# Fitting a minibinder to Citrobacter Rhs

The surface this binder covers is a patchwork of helices and loops on the type IV secretion protein Rhs from Citrobacter. The binder is a 63-residue miniprotein with three helices.

Target sequence: MTYYPNSIDWKPIQEGGLRRLRLGEINLANSLFGFSILYHQVWVHLESYLPFDSQNPGQAMTPNGEMWFRKIKYEDDFSMPTKQQTPNAQHLFLHEMMHVWQHQYGMWVRTRGAFSWAADYTYSVPGV

Starting binder sequence: MSISLYEIIKRFSKLFGLSEDEVLELFFEFMEIRKNKGELNKNYSPDEMAKLLKEFIEEKLKQ

Every structure and outcome here is computed, and none is measured. Substitutions are always in the binder, and each design is built on, and compared with, the best design so far.

## Design 1

Q: The model cannot place the starting binder reliably, so its contacts are unknown. What follows from Y6->R in helix 1, E20->L and R34->E in helix 2, and M49->I in helix 3?

A: Predicted binding is reduced, and the starting design stays. Placement remains uncertain, leaving no contacts to explain why.

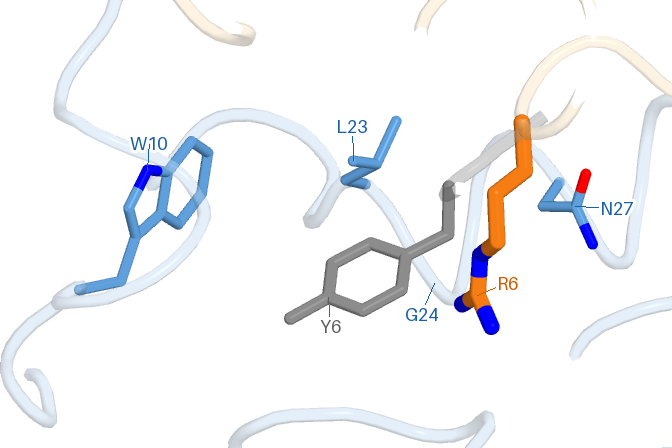
Y6->R near target W10, L23, G24 and N27, with the old side chain gray, the new one orange and target residues blue. The close-ups each come from a single predicted structure, whose polar contacts are dashed; the text counts only contacts that most of the models share.

## Design 2

Q: What if the same tyrosine, its contacts still unknown, is replaced alone by Y6->A?

A: The design is far more likely to bind, by the model, and A6 is carried forward. The binder now has a definite position, with A6 against target L23 and N27 and a backbone hydrogen bond to N27. A small side chain probably lets the two helices approach more closely than tyrosine allows.

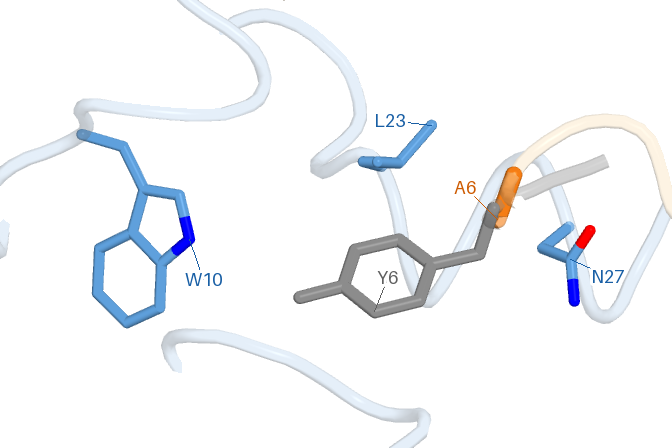
Y6->A with target W10, L23 and N27.

## Design 3

Q: In the binder's loops, S4 grazes target N27, while E39 has no consistent partner. What do S4->T and E39->K do?

A: They greatly reduce predicted binding and are dropped. The binder's position becomes uncertain, which these sparse contacts do not explain.

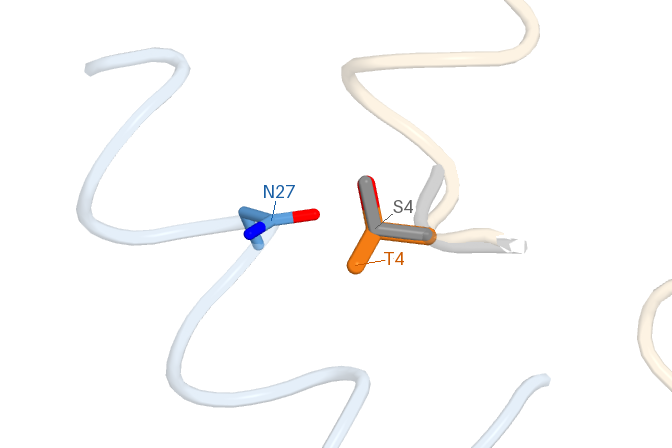
S4->T beside target N27, overlaid on the earlier design's pose.

## Design 4

Q: In helix 2, E20 contacts target I8, D21 meets target N6, S7 and I8, and R34 brushes target F35. Loop residue L40 rests on target L38 and W108. How do E20->D, D21->E, R34->L and L40->M fare?

A: Predicted binding is sharply reduced, and none is kept. No reliable complex emerges, and the loss cannot be assigned to any one substitution.

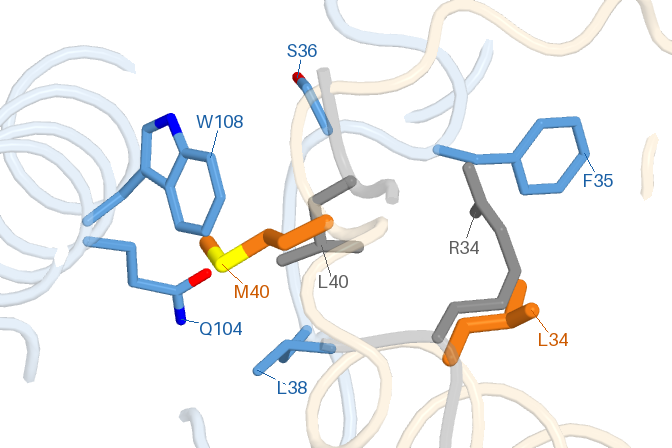
L40->M and R34->L with target F35, L38 and W108.

## Design 5

Q: L24 in helix 2 lies against target I8. What is the effect of L24->F?

A: Binding becomes much less likely, by the model, so leucine stays. The binder no longer settles in a clear position, perhaps because a rigid ring is too bulky here.

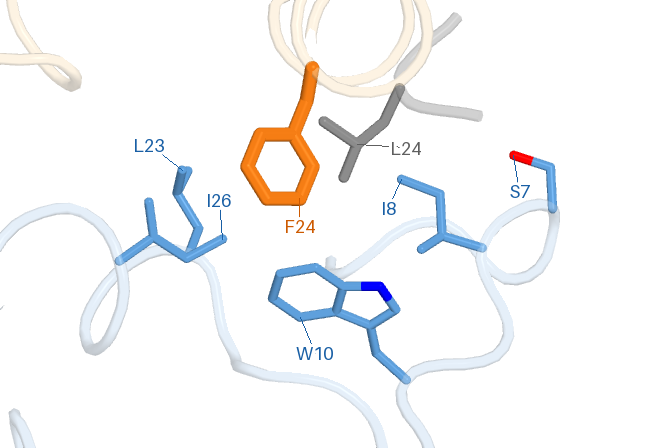
L24->F with target I8, W10, L23 and I26.

## Design 6

Q: D21 in helix 2 touches target N6 and I8 and hydrogen-bonds to the backbone of target S7. What does D21->S do?

A: It reduces predicted binding and is set aside. Serine makes only a hydrogen bond to target N6, suggesting that the shorter side chain engages less of this loop.

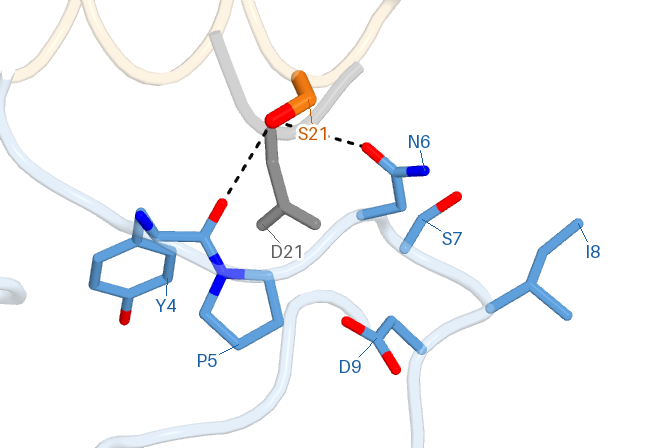
D21->S with target N6, S7 and I8.

## Design 7

Q: L5 in helix 1 touches target N30 and has a backbone hydrogen bond to target N27. Loop residue L40 contacts target L38 and W108. What comes of L5->F with L40->A?

A: Predicted binding is improved, making this the best design so far. The binder shifts, and F5 keeps the hydrogen bond while nestling among target L23, I26, N27, N30 and F35. A40 only skims target F35 and L38. Binder I9 and E20 gain target L23, binder E25 gains target I8, and binder M31 leaves target F35. The ring plausibly fills a largely hydrophobic patch, though either substitution could drive the gain.

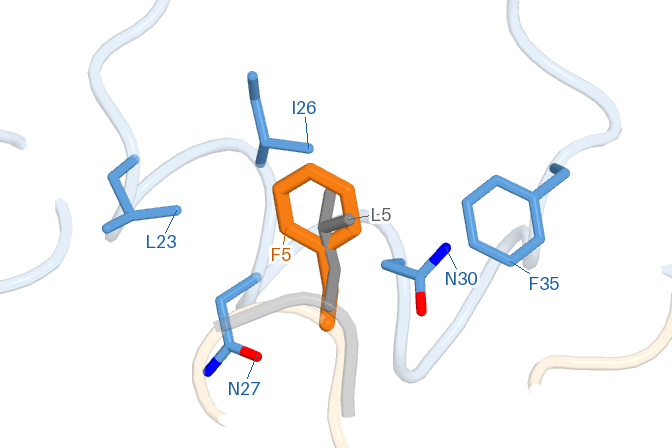
L5->F among target L23, I26, N27, N30 and F35, with the old binder overlaid on the new pose.

## Design 8

Q: F5 occupies that patch, and loop residue N41 grazes target Y121. What happens with F5->L and N41->V?

A: The model finds this design far less likely to bind, and both are discarded. No dependable placement remains. Losing the ring's broad contact may matter, but so may the loop substitution.

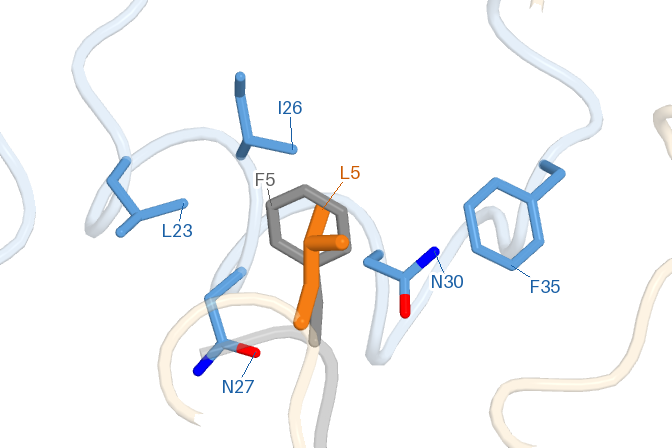
F5->L with target L23, I26, N27, N30 and F35.

## Design 9

Q: K42, in the loop between helices 2 and 3, makes slight contact with target F35. How does K42->P fare?

A: Predicted binding is improved, and proline is kept. P42 sits against target S36, W117 and Y121, while binder A40 gains target W108. Proline probably steadies the loop and offers a compact nonpolar surface to the aromatic rings.

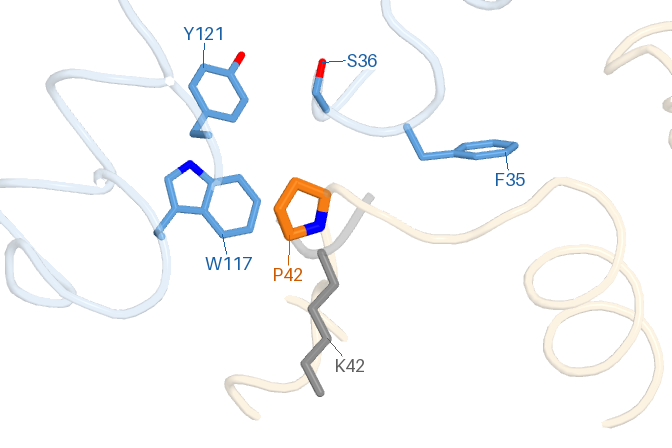
K42->P with target F35, S36, W117 and Y121.

## Design 10

Q: F27 in helix 2 and M49 in helix 3 press on target F35, which P46 in helix 3 brushes. Loop residue A40 meets target W108. What about F27->I, A40->T, P46->L and M49->R?

A: Together they greatly reduce predicted binding, so Design 9 stands. The complex becomes uncertain. Disturbed hydrophobic packing around target F35 is one possible cause, but the four effects cannot be separated.

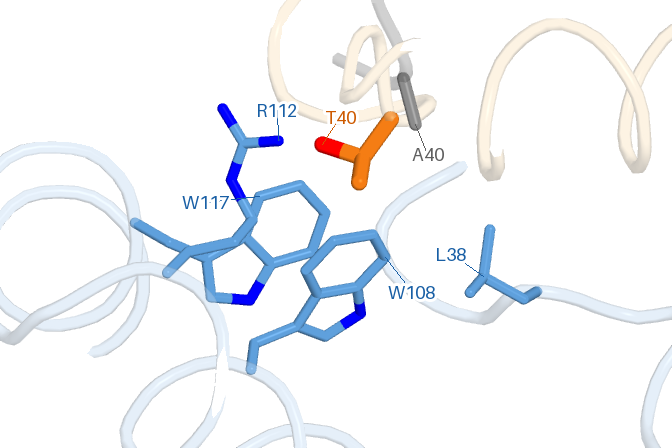
A40->T near target L38, W108, R112 and W117, overlaid on the earlier design's pose.

## Design 11

Q: Loop residue G38 forms a backbone hydrogen bond to target R112. What follows from G38->Q?

A: The design is much less likely to bind, by the model, and glycine stays. The binder cannot be placed reliably. This turn may need backbone angles that glycine adopts more easily than glutamine.

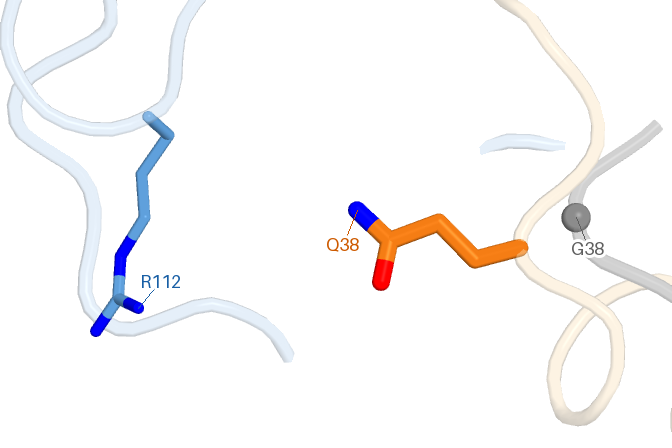
G38->Q beside target R112.

## Design 12

Q: Loop residue P42 rests on target S36, W117 and Y121. What does P42->D do?

A: Predicted binding is reduced, so proline remains. D42 merely grazes target F35, and binder A40 loses target W108. Both lysine and aspartate trail proline, suggesting that shape and nonpolar contact serve better here than either charge.

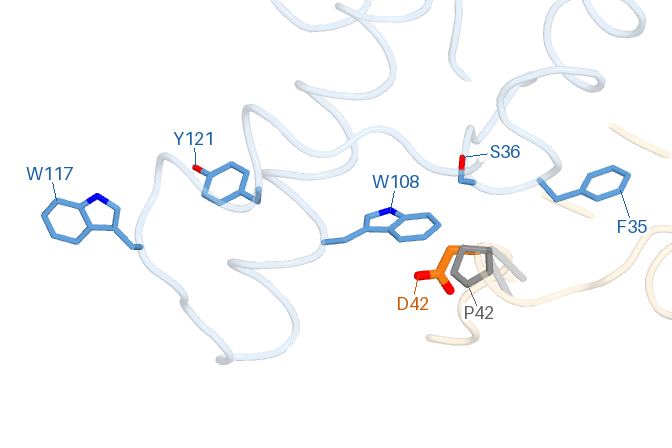
P42->D with target F35, S36, W108, W117 and Y121.

## Design 13

Q: F5 in helix 1 fills the patch around target I26. In helix 2, E25 contacts target I8 and F27 contacts target F35, while loop residue N41 skims target F35 and W117. What comes of F5->V, E25->M, F27->G and N41->L?

A: A large reduction in predicted binding rules out the set. The binder has no clear position. Removing two aromatic rings is a plausible cause, though the other substitutions may contribute.

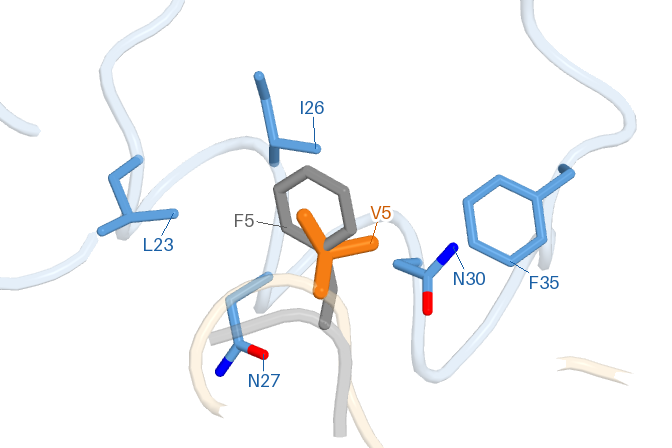
F5->V among target L23, I26, N27, N30 and F35, overlaid on the earlier design's pose.

## Design 14

Q: F27 in helix 2 leans on target F35. What is the effect of F27->M alone?

A: By the model, binding is far less likely, and phenylalanine is retained. Placement is unreliable even though methionine is hydrophobic, so the ring's flat, rigid shape probably matters, either against the target or within the binder.

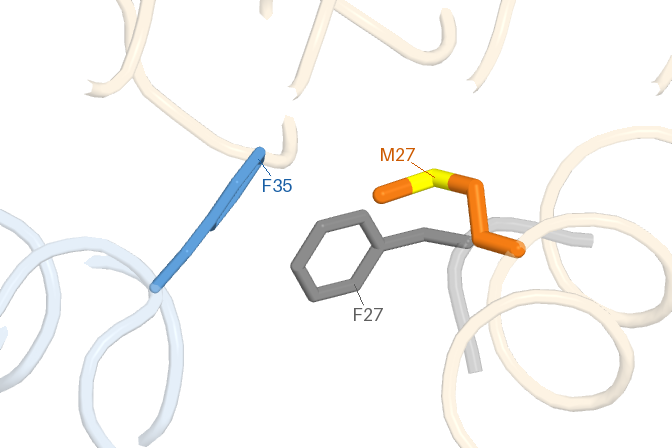
F27->M beside target F35.

## Design 15

Q: Loop residue N41 lightly touches target F35 and W117. How does N41->Y fare?

A: Predicted binding is greatly reduced, and asparagine stays. Y41 hydrogen-bonds to the backbone of target S36 and contacts target S36, L38, Q104 and W108, but binder P42 loses target W117 and Y121. The tyrosine seems to gain its contacts at the expense of a more useful loop arrangement.

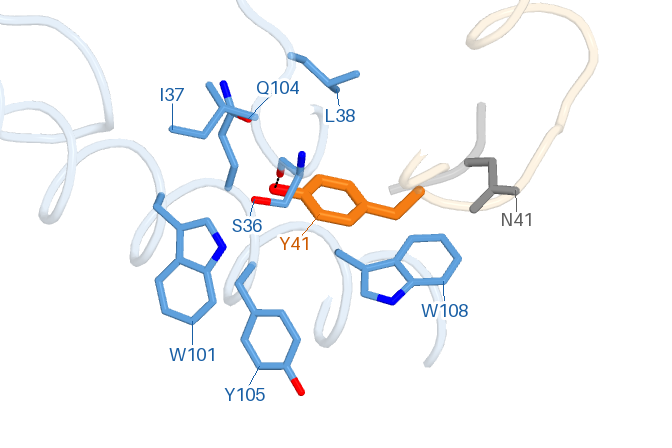
N41->Y with target S36, L38, Q104 and W108, the old binder overlaid on the new pose.

## Design 16

Q: In helix 2, E20 touches target L23, D21 touches target W10, and E32 contacts and hydrogen-bonds to target H40. Loop residue Y44 brushes target F35. What do E20->D, D21->Q, E32->A and Y44->M do?

A: The design is more likely to bind, by the model, and all four are kept. D20 retains target L23 but lies near the like charge of target D9. Q21 contacts that aspartate and forms a backbone hydrogen bond to it. A32 still touches target H40, without the hydrogen bond, and M44 settles against target F35. Binder F27 and F28 gain target Y39, while binder L24 loses target W10, and binder E25 and F28 lose target I8.

Removing a negative charge at position 21 and packing better around target F35 and Y39 may outweigh the losses, but no substitution can be credited alone.

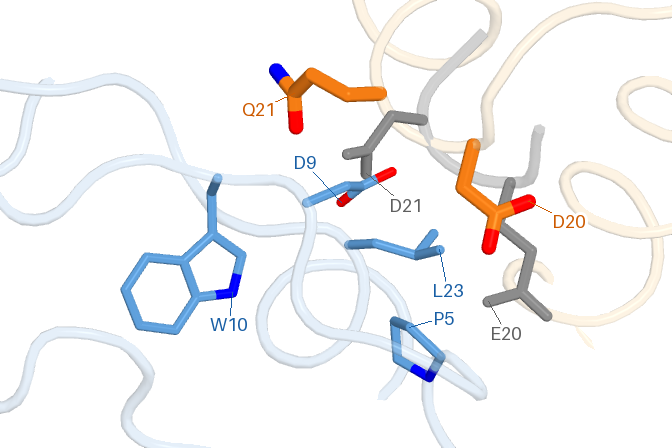
E20->D and D21->Q with target P5, D9, W10 and L23.

## What the target wants

Design 16 is the best overall, and is far more likely to bind than the start, by the model.

Final binder sequence: MSISFAEIIKRFSKLFGLSDQEVLELFFEFMAIRKNKGEANPNMSPDEMAKLLKEFIEEKLKQ

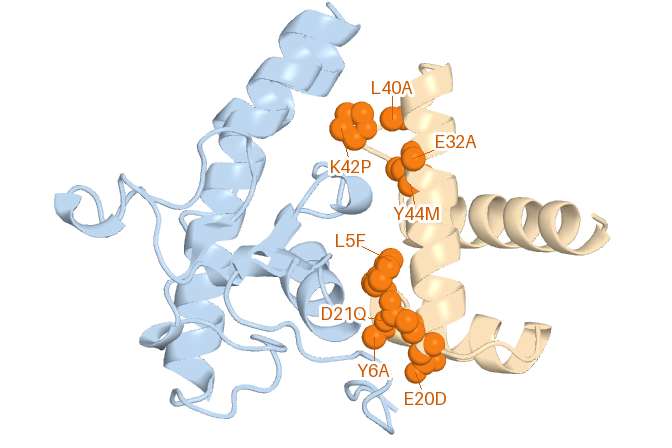
The whole final complex, with the target pale blue, the binder pale orange and side chains that differ from the start as orange spheres.

In helix 1, the predictions favor a small residue at position 6, against target L23 and N27. They also favor designs with phenylalanine at position 5, reaching target I26 and F35, though that position is never changed alone.

In helix 2, they favor leucine over phenylalanine at 24, beside target L23, and an aromatic ring at 27, against target F35 and Y39. Binder M44 and M49 add nonpolar contact with target F35, while binder F28, M31 and A32 gather around target H40.

In the loop after helix 2, the preferred residues are compact: glycine at 38 for target R112, alanine at 40 by target W108, and proline at 42 against target S36, W108 and W117. The predictions argue against bulk at 6, 24 or 41, a charge at 42, and giving up the glycine at 38 or the ring at 27.